The binder covered a surface of the bacterial ribosome maturation factor RimM made of an exposed strand edge, the hydrophobic side chains beside it, and several acidic loops.

Target sequence: MKSALQRTVQNQAAGSPQPGEPAFLVIGKIRRPHGVRGEVLMEIHTDFPERVQAGVLVYIGEQLQQHEIVSRRTHRDGLLIRFEGYTTPEAAGVLRNQWVYVRADDRPPLEEGEYYHHQILGMSVYDAGRGFIGWVREILSTGANDVLVIKNEQGIEQLIPFADDWIQEVNVPEKKLKVTILEG

Starting binder: QSRSNPGGPIRYAEGADRRWAVLVREAEGRFDLHVRADDDERAWRDLSQDEVIAVLAREAPGNAHAAKILDYVRRLPQ

Predicted starting complex, target first:
């Protein structure tokens, strides 16, 4: 209760997120303690993992308790993070399986043509000739433009690049994507 | 690459890549596949899952889309 009120006050003081965006955004999920000095392994769920650095304030769990990152280092497909006040594996263990968030208004602005994963995932997808063809269910990351996995409820699916040859309109406020499907 | 997305957010590309791939699943276990390699575009219709895997494995060197779609198809139920 108290944490929810504090979140509301902080969001108002820092400004409101854009329509359709949450006040807090997930950046990771804590898997387990690592080592003997209070580190935890965090799965990465942010487009900007390089900004998860010492000194950054994050919010953990359903109560969105504020924590400060005091160290970070890379580890196989994740980050090893130690939070202020956590110096043993027993202490760190209380954080297991908790989601880690940042405030939406603390994220850097996107460049033109850039989108967060959460903006694209779940979009309803329409083709001019066929109408509704499904939703974006997965994004396959590459070094350049990514591939969208579009599925409907009948299991028909299309994997197309996120590029103007196939993508005609990206409407973030309406969560709609307009595409042109190749005929072959 | 990891799910971490170390290269940043999803980028919309202006203009066609010289190398790309598109997969369409028309029915359970039946696929259409389109691949562009520079000036050469090839299409296969009505492939099985194993046939899609075989084609994408040959196309994956030098084509990041083919490589990623291959990983995706390998995760589909047999």
């Amino acid at each position: 209760m108290k944490s929810a009120l504090q979140r509301t006050v902080q969001n108002q003081a820092a400004g409101s997120p854009q329509p359709g965006e949450p006040a807090f955004l997930v950046i990771g999920k804590i898997r387990r303690p690592h080592g003997v000095r209070g580190e935890v392994l965090m799965e990465i769920h942010t487009d900007f993992p390089e900004r998860v650095q010492a000194g950054v304030l994050v919010y953990i769990g359903e109560q969105l308790q504020q924590h400060e990152i005091v160290s970070r280092r890379t580890h196989r497909d994740g980050l090893l993070i130690r939070f202020e006040g956590y110096t043993t594996p027993e202490a760190a263990g209380v954080l297991r399986n908790q989601w880690v968030y940042v405030r939406a208004d603390d994220r850097p602005p996107l460049e033109e043509g850039e989108y967060y994963h959460h903006q694209i995932l779940g979009m309803s997808v329409y083709d001019a000739g066929r109408g509704f063809i499904g939703w974006v269910r997965e994004i396959l990351s590459t070094g350049a433009n990514d591939v969208l996995v579009i599925k409907n409820e009948q299991g028909i699916e299309q994997l197309i690049p996120f590029a103007d040859d196939w993508i005609q309109e990206v409407n973030v406020p309406e969560k709609k994507l307009k595409v042109t499907i190749l005929e072959g | 690459q990891s799910r971490s997305n170390p290269g940043g957010p999803i980028r919309y590309a202006e203009g066609a890549d010289r190398r790309w791939a598109v997969l369409v699943r028309e029915a359970e276990g039946r696929f259409d596949l389109h691949v562009r390699a520079d000036d050469d575009e090839r299409a296969w219709r009505d492939l099985s899952q194993d046939e899609v895997i075989a084609v994408l494995a040959r196309e994956a060197p030098g084509n990041a889309h083919a490589a990623k779609i291959l990983d995706y198809v390998r995760r589909l139920p047999q």

Binder residues 9 to 15 formed a loop running past target E114 and F162. The binder's first strand paired with target E157 to L159, and its second helix lay over target L140, V147 and V149. All structures and effects on binding here are a prediction model's presumably reasonable guesses, not measurements. Each variant was made from, and compared with, the best design so far, called the reference.

The first variant combined P to V at position 9 with K to M at position 68. The loop proline had rested against target F48, L110 and E114, and the helix lysine against target S141 and T142. The result was a large predicted loss. The binder could not be placed reliably, and neither edit could be singled out.

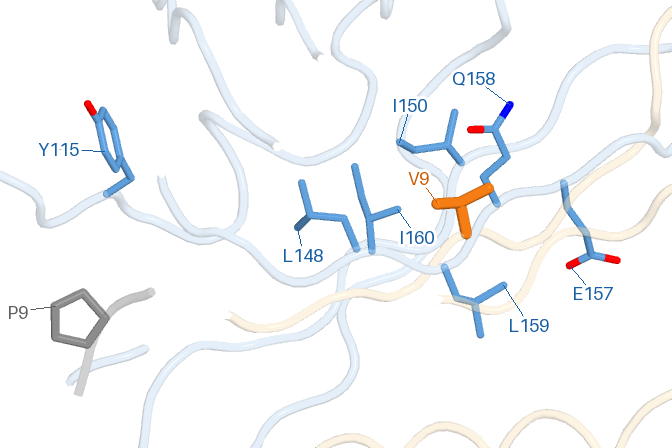
P to V at position 9 near target Y115, L148 and I150, with the old side chain gray, the new one orange and target residues blue. Each close-up shows one of several predicted models, with close polar atoms joined by dashes; the text goes by what most predictions agree on, which may be fewer bonds.

K to M at position 68 was next paired with R to H at position 75, where the helix arginine had formed a salt bridge with target E138. Again a large loss was predicted, with no dependable pose. Suspicion fell on the shared methionine, although it was never tested alone.

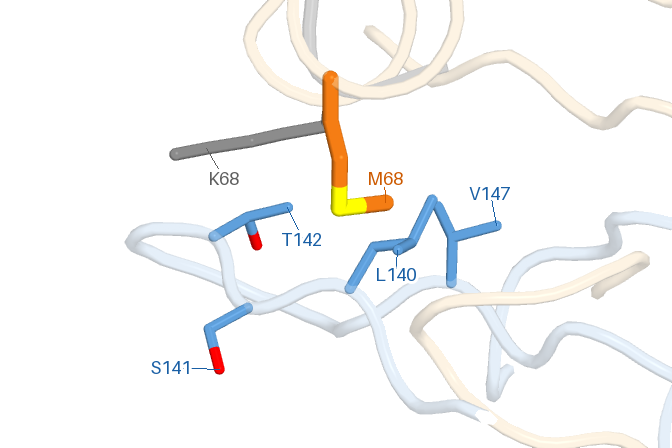
K to M at position 68, beside target L140, S141, T142 and V147.

L to A at position 76 shortened a residue just beyond the helix that only grazed target E157. This brought a large predicted loss and left the binder's placement uncertain. The contacts did not explain it, though the leucine may have supported the binder's own fold.

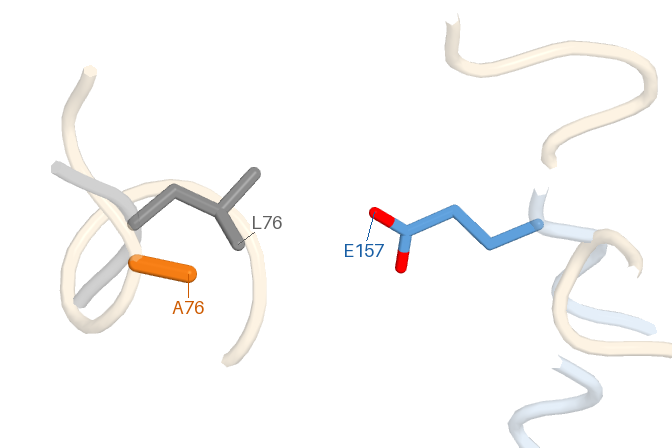
L to A at position 76, near target E157.

A to G at position 13 came with K to A at position 68. The loop alanine had touched target N145 and A163, and the lysine target S141 and T142. A large predicted gain made this variant the reference. Binder G13 kept the backbone hydrogen bonds to target F162 and D164, while binder A68 only brushed the surface. Smaller residues may have relieved crowding at either site.

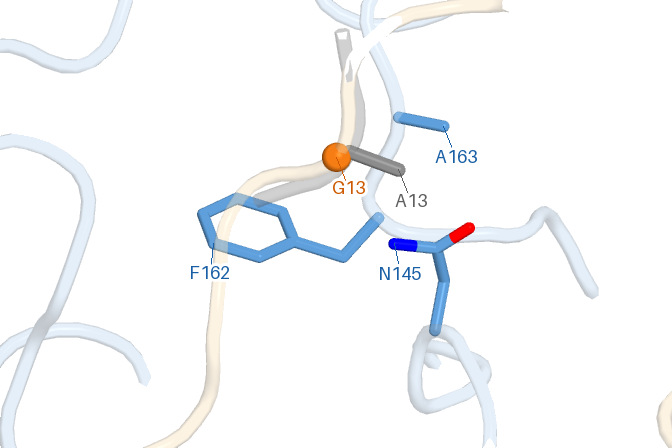
A to G at position 13, with target N145, F162 and A163.

G to Q at position 15, in light contact with target D164, accompanied Y to I at position 72. The helix tyrosine had covered target E138, L140, V149 and L159 and hydrogen-bonded to target E157. The predicted loss was large, and no reliable pose emerged. Isoleucine probably lacked the ring's reach, and the loop may also have missed glycine's flexibility.

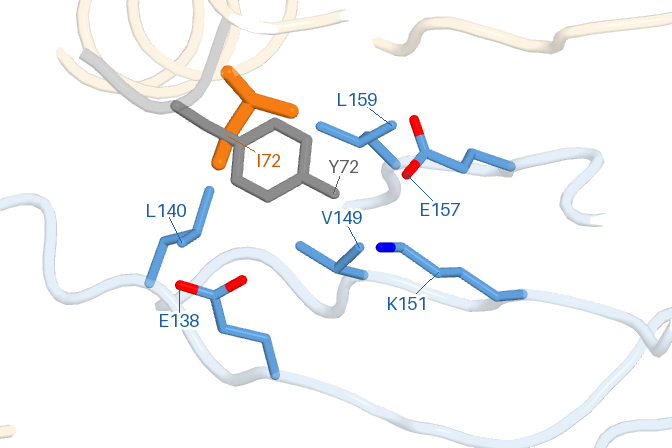
Y to I at position 72, among target E138, L140, V149, E157 and L159.

Another variant carried S to L at position 2, which had no lasting target contact, and R to K at position 75, the partner of target E138. It suffered a large predicted loss. The pose shifted, neither new residue held the target, and binder Y72 also left target E138. Keeping the positive charge had not preserved the salt bridge, but either edit could have caused the shift.

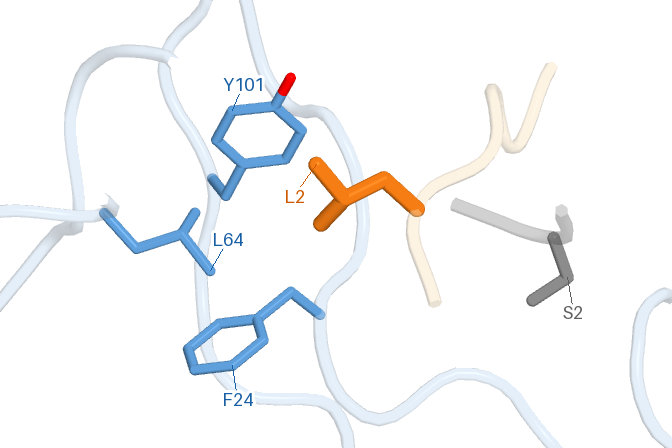
S to L at position 2, with target F24, L64 and Y101.

R to E at position 11 reversed a charge paired with target E114, while A to K at position 68 restored the lysine beside target L140 to T142. A large predicted loss followed, with no trustworthy placement. Repulsion from the acidic target loop and renewed crowding under the helix were both plausible.

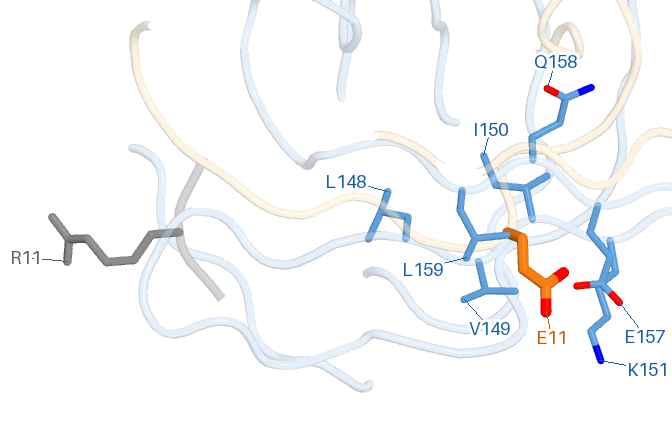
R to E at position 11, with target L148 to K151 and E157 to L159.

Y to S at position 12 was combined with H to L at position 65. The tyrosine had lain against target G113, F162 to D164 and I167, and the helix histidine had hydrogen-bonded to the backbone of target N145. Predicted binding was essentially unchanged, so the reference stayed. Serine retained a backbone bond to target G113 and leucine still covered target V147 and P161, which perhaps sufficed.

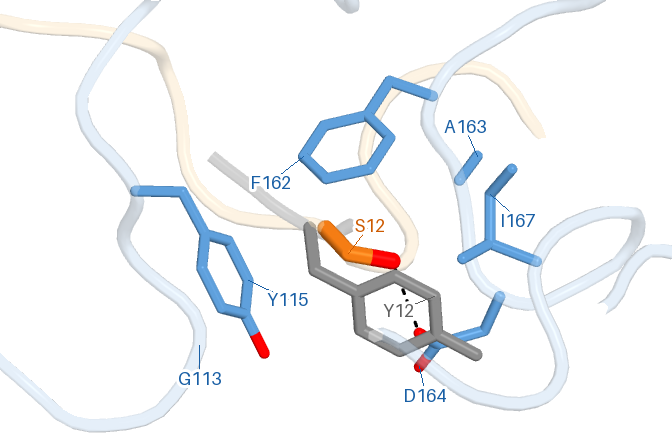
Y to S at position 12, beside target G113, F162, D164 and I167.

A to V at position 27 enlarged a loop residue that skimmed target Q154 and I156. The outcome was a predicted loss. Valine found no stable contact, and binder V22 parted from target I160, suggesting that the branched side chain disturbed the preceding strand.

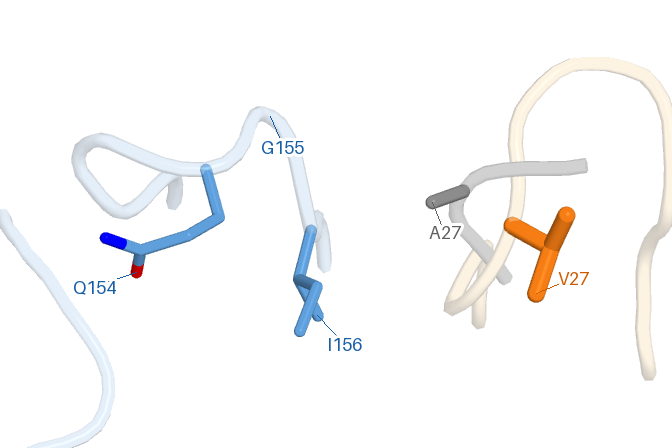
A to V at position 27, near target Q154, G155 and I156.

R to W at position 25 replaced a strand residue that held target E157 by both a backbone hydrogen bond and a salt bridge. On its own, it produced a large predicted loss. No pose was dependable, probably because a bulky, neutral ring could not replace the charge pair beside the joined strands.

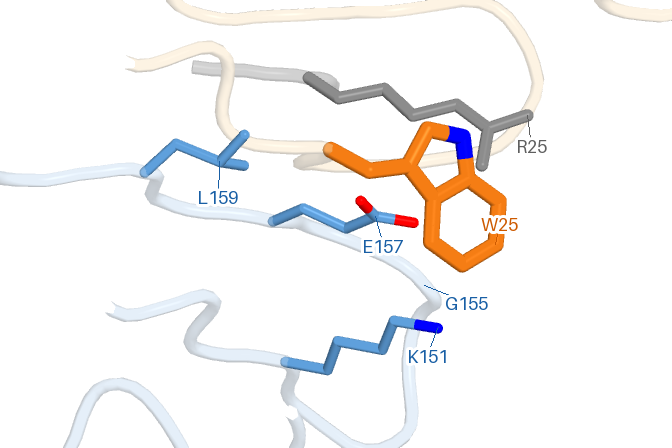
R to W at position 25, with target K151, G155, E157 and L159.

D to L at position 17 altered a loop residue with no persistent target partner. It gave a predicted gain and was carried forward. Leucine settled against target A163 and W166, while binder Y12 and H65 added hydrogen bonds to target D164 and N145, respectively. The edit likely helped by covering hydrophobic surface and removing a negative charge near an acidic loop.

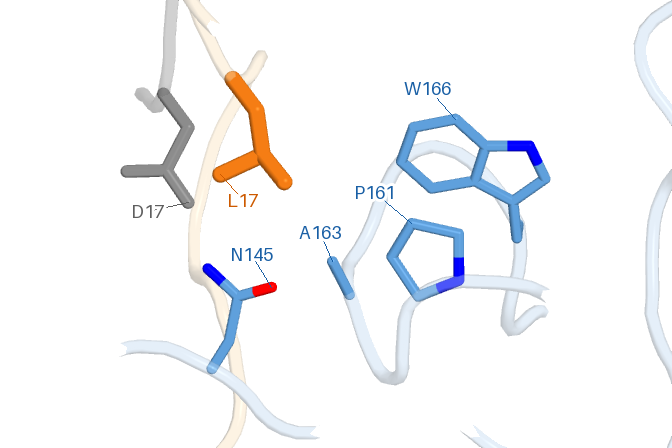
D to L at position 17, beside target N145, P161, A163 and W166.

L to M at position 23, paired with target L159, came with H to Q at position 65, which met target N145, V147 and P161. Neither gain nor loss was predicted, and the reference stood. Both replacements kept the main contacts, as their similar chemistry would suggest, although binder L17 slipped off target W166.

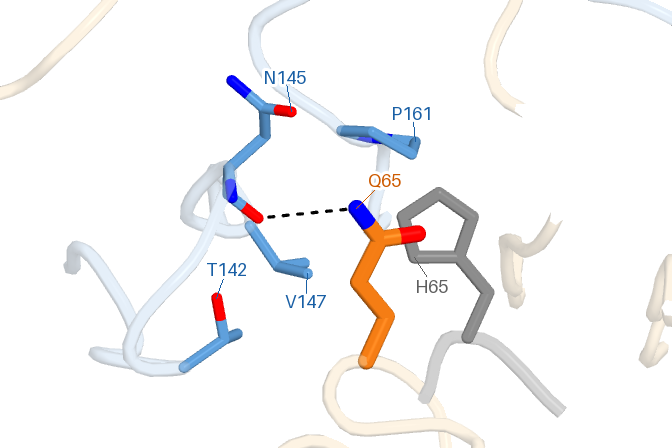
H to Q at position 65, among target T142, N145, V147 and P161.

Y to I at position 72 was then made alone, removing the ring that spanned target L140, V149 and L159 between E138 and E157. The variant showed a large predicted loss. Isoleucine reached only target L140 and L159, binder L23 lost its packing against target L159, and binder R75 lost its salt bridge. A short, nonpolar side chain apparently could not span this patch.

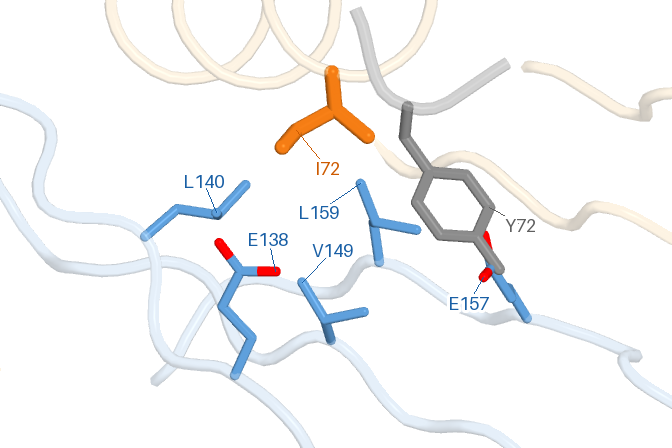
Y to I at position 72, with target E138, L140, V149, E157 and L159.

I to N at position 10 was joined by R to G at position 75. The isoleucine had nestled among target residues including I120, I139 and F162, and the arginine had paired with target E138. The prediction remained about level, and neither edit was kept. Both positions lost their contacts, while binder S4 gained a hydrogen bond to target D146. Either the old contacts were dispensable or rearrangement compensated for them.

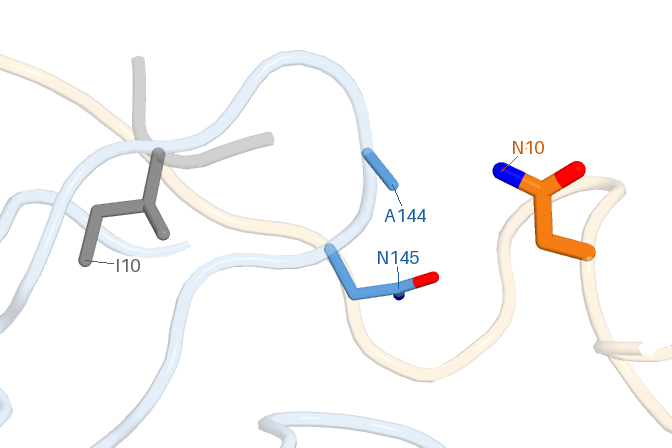
I to N at position 10, near target A144 and N145.

I to G at position 10 removed the same hydrophobic side chain, while R to N at position 25 removed the charge facing target E157. Together they caused a large predicted loss. The binder adopted a different pose, with glycine free of the target and asparagine against target I156. Earlier variants made position 25 the likelier cause.

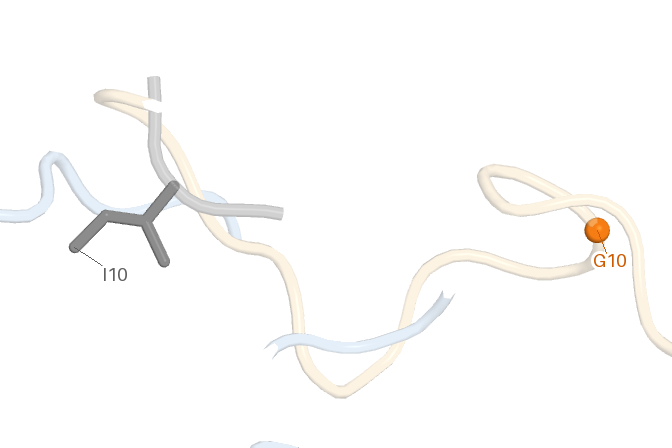
I to G at position 10 of the binder.

Y to R at position 12 was paired with E to D at position 26. The tyrosine had contacted target F162 to D164 and I167, whereas the strand glutamate scarcely reached target I156. A predicted gain established a new reference. Arginine kept contact with target F162 and I167 and formed a salt bridge with target D164, and binder R11 gained one with target E111. The new aspartate stayed peripheral, so better charge matching was a plausible reason, though the edits were not separated.

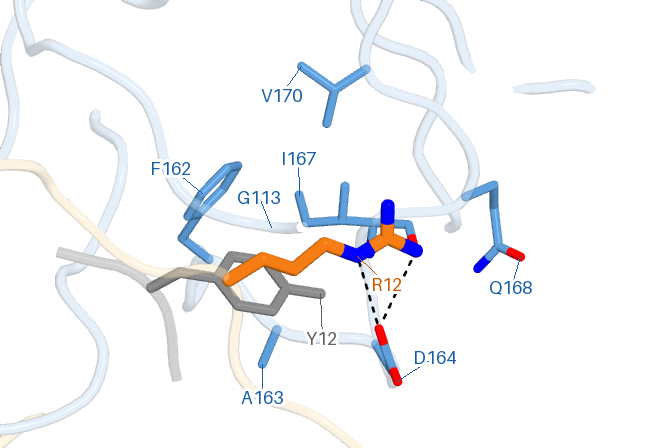
Y to R at position 12, among target G113, F162, D164 and I167.

N to Y at position 5, which lightly touched target H117, accompanied Y to K at position 72, on the patch around target L140. Predicted binding hardly moved, leaving the reference in place. The new tyrosine found no regular partner, but lysine lay across target L140 and V149 and formed salt bridges with target E138 and E157. Its long chain and charged tip seemingly supplied what isoleucine had lacked.

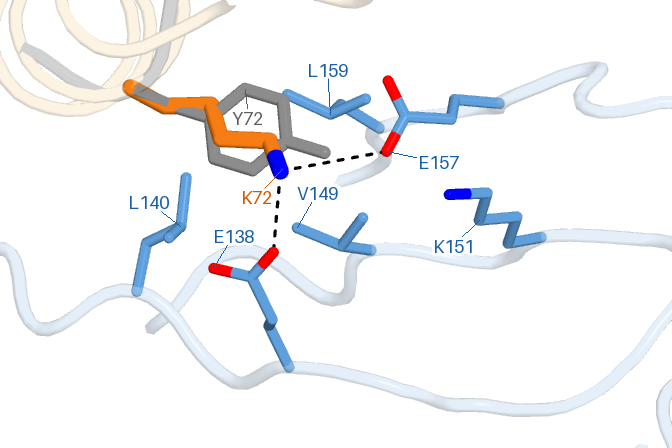
Y to K at position 72, with target E138, L140, V149 and E157.

R to W at position 3, previously without a settled contact, came with V to D at position 22, a strand residue against target W166. There was no appreciable predicted change, and the edits were not retained. Tryptophan reached target I27, R51, V52 and V102, while aspartate touched target I160 and hydrogen-bonded to target W166. The added packing may have been offset by the cost of partly burying a charge.

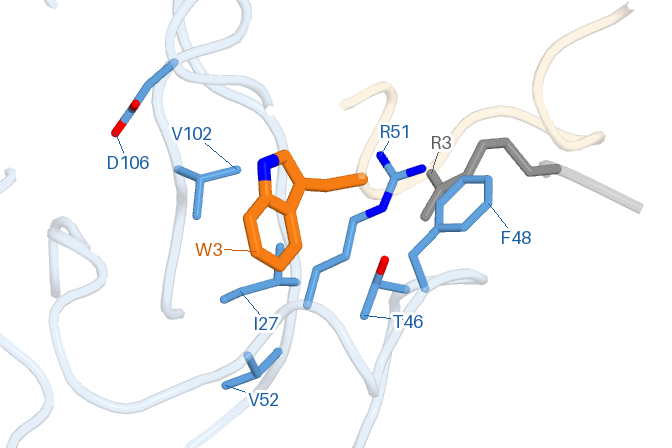
R to W at position 3, near target I27, R51, V52 and V102.

The best design overall, a large predicted gain over the start, therefore carried R12, G13, L17, D26 and A68.

Final binder: QSRSNPGGPIRRGEGALRRWAVLVRDAEGRFDLHVRADDDERAWRDLSQDEVIAVLAREAPGNAHAAAILDYVRRLPQ

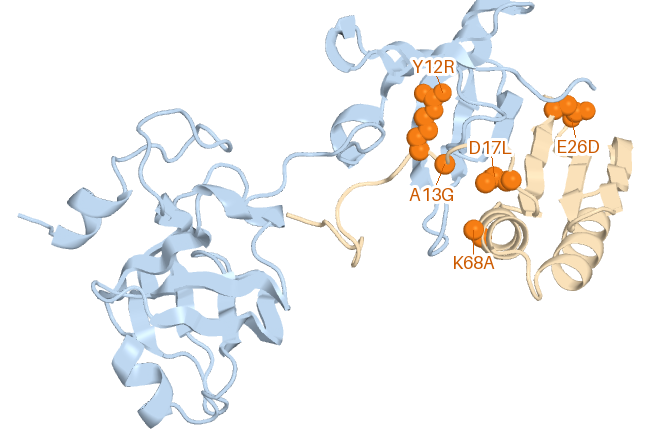
The final complex, with the target pale blue, the binder pale orange and side chains that differ from the start as orange spheres.

Against this surface of RimM, the predictions favored a binder strand paired through positions 23 and 25 with target L159 and E157, with arginine at 25. On the binder's helix, they favored a long side chain with a polar tip at 72, tyrosine or lysine, to cross the hydrophobic patch and reach its acidic rim. In the binder's loop, they favored leucine at 17 and, on the evidence of paired edits, arginines at 11 and 12 facing the target's acids. Small residues at binder positions 13 and 68 were favored together, while position 65 tolerated histidine, glutamine or leucine.

The binder edits to avoid, by these predictions, were replacing R25, placing isoleucine at 72 or valine at 27, trimming L76 to alanine, and probably putting a long side chain at 68.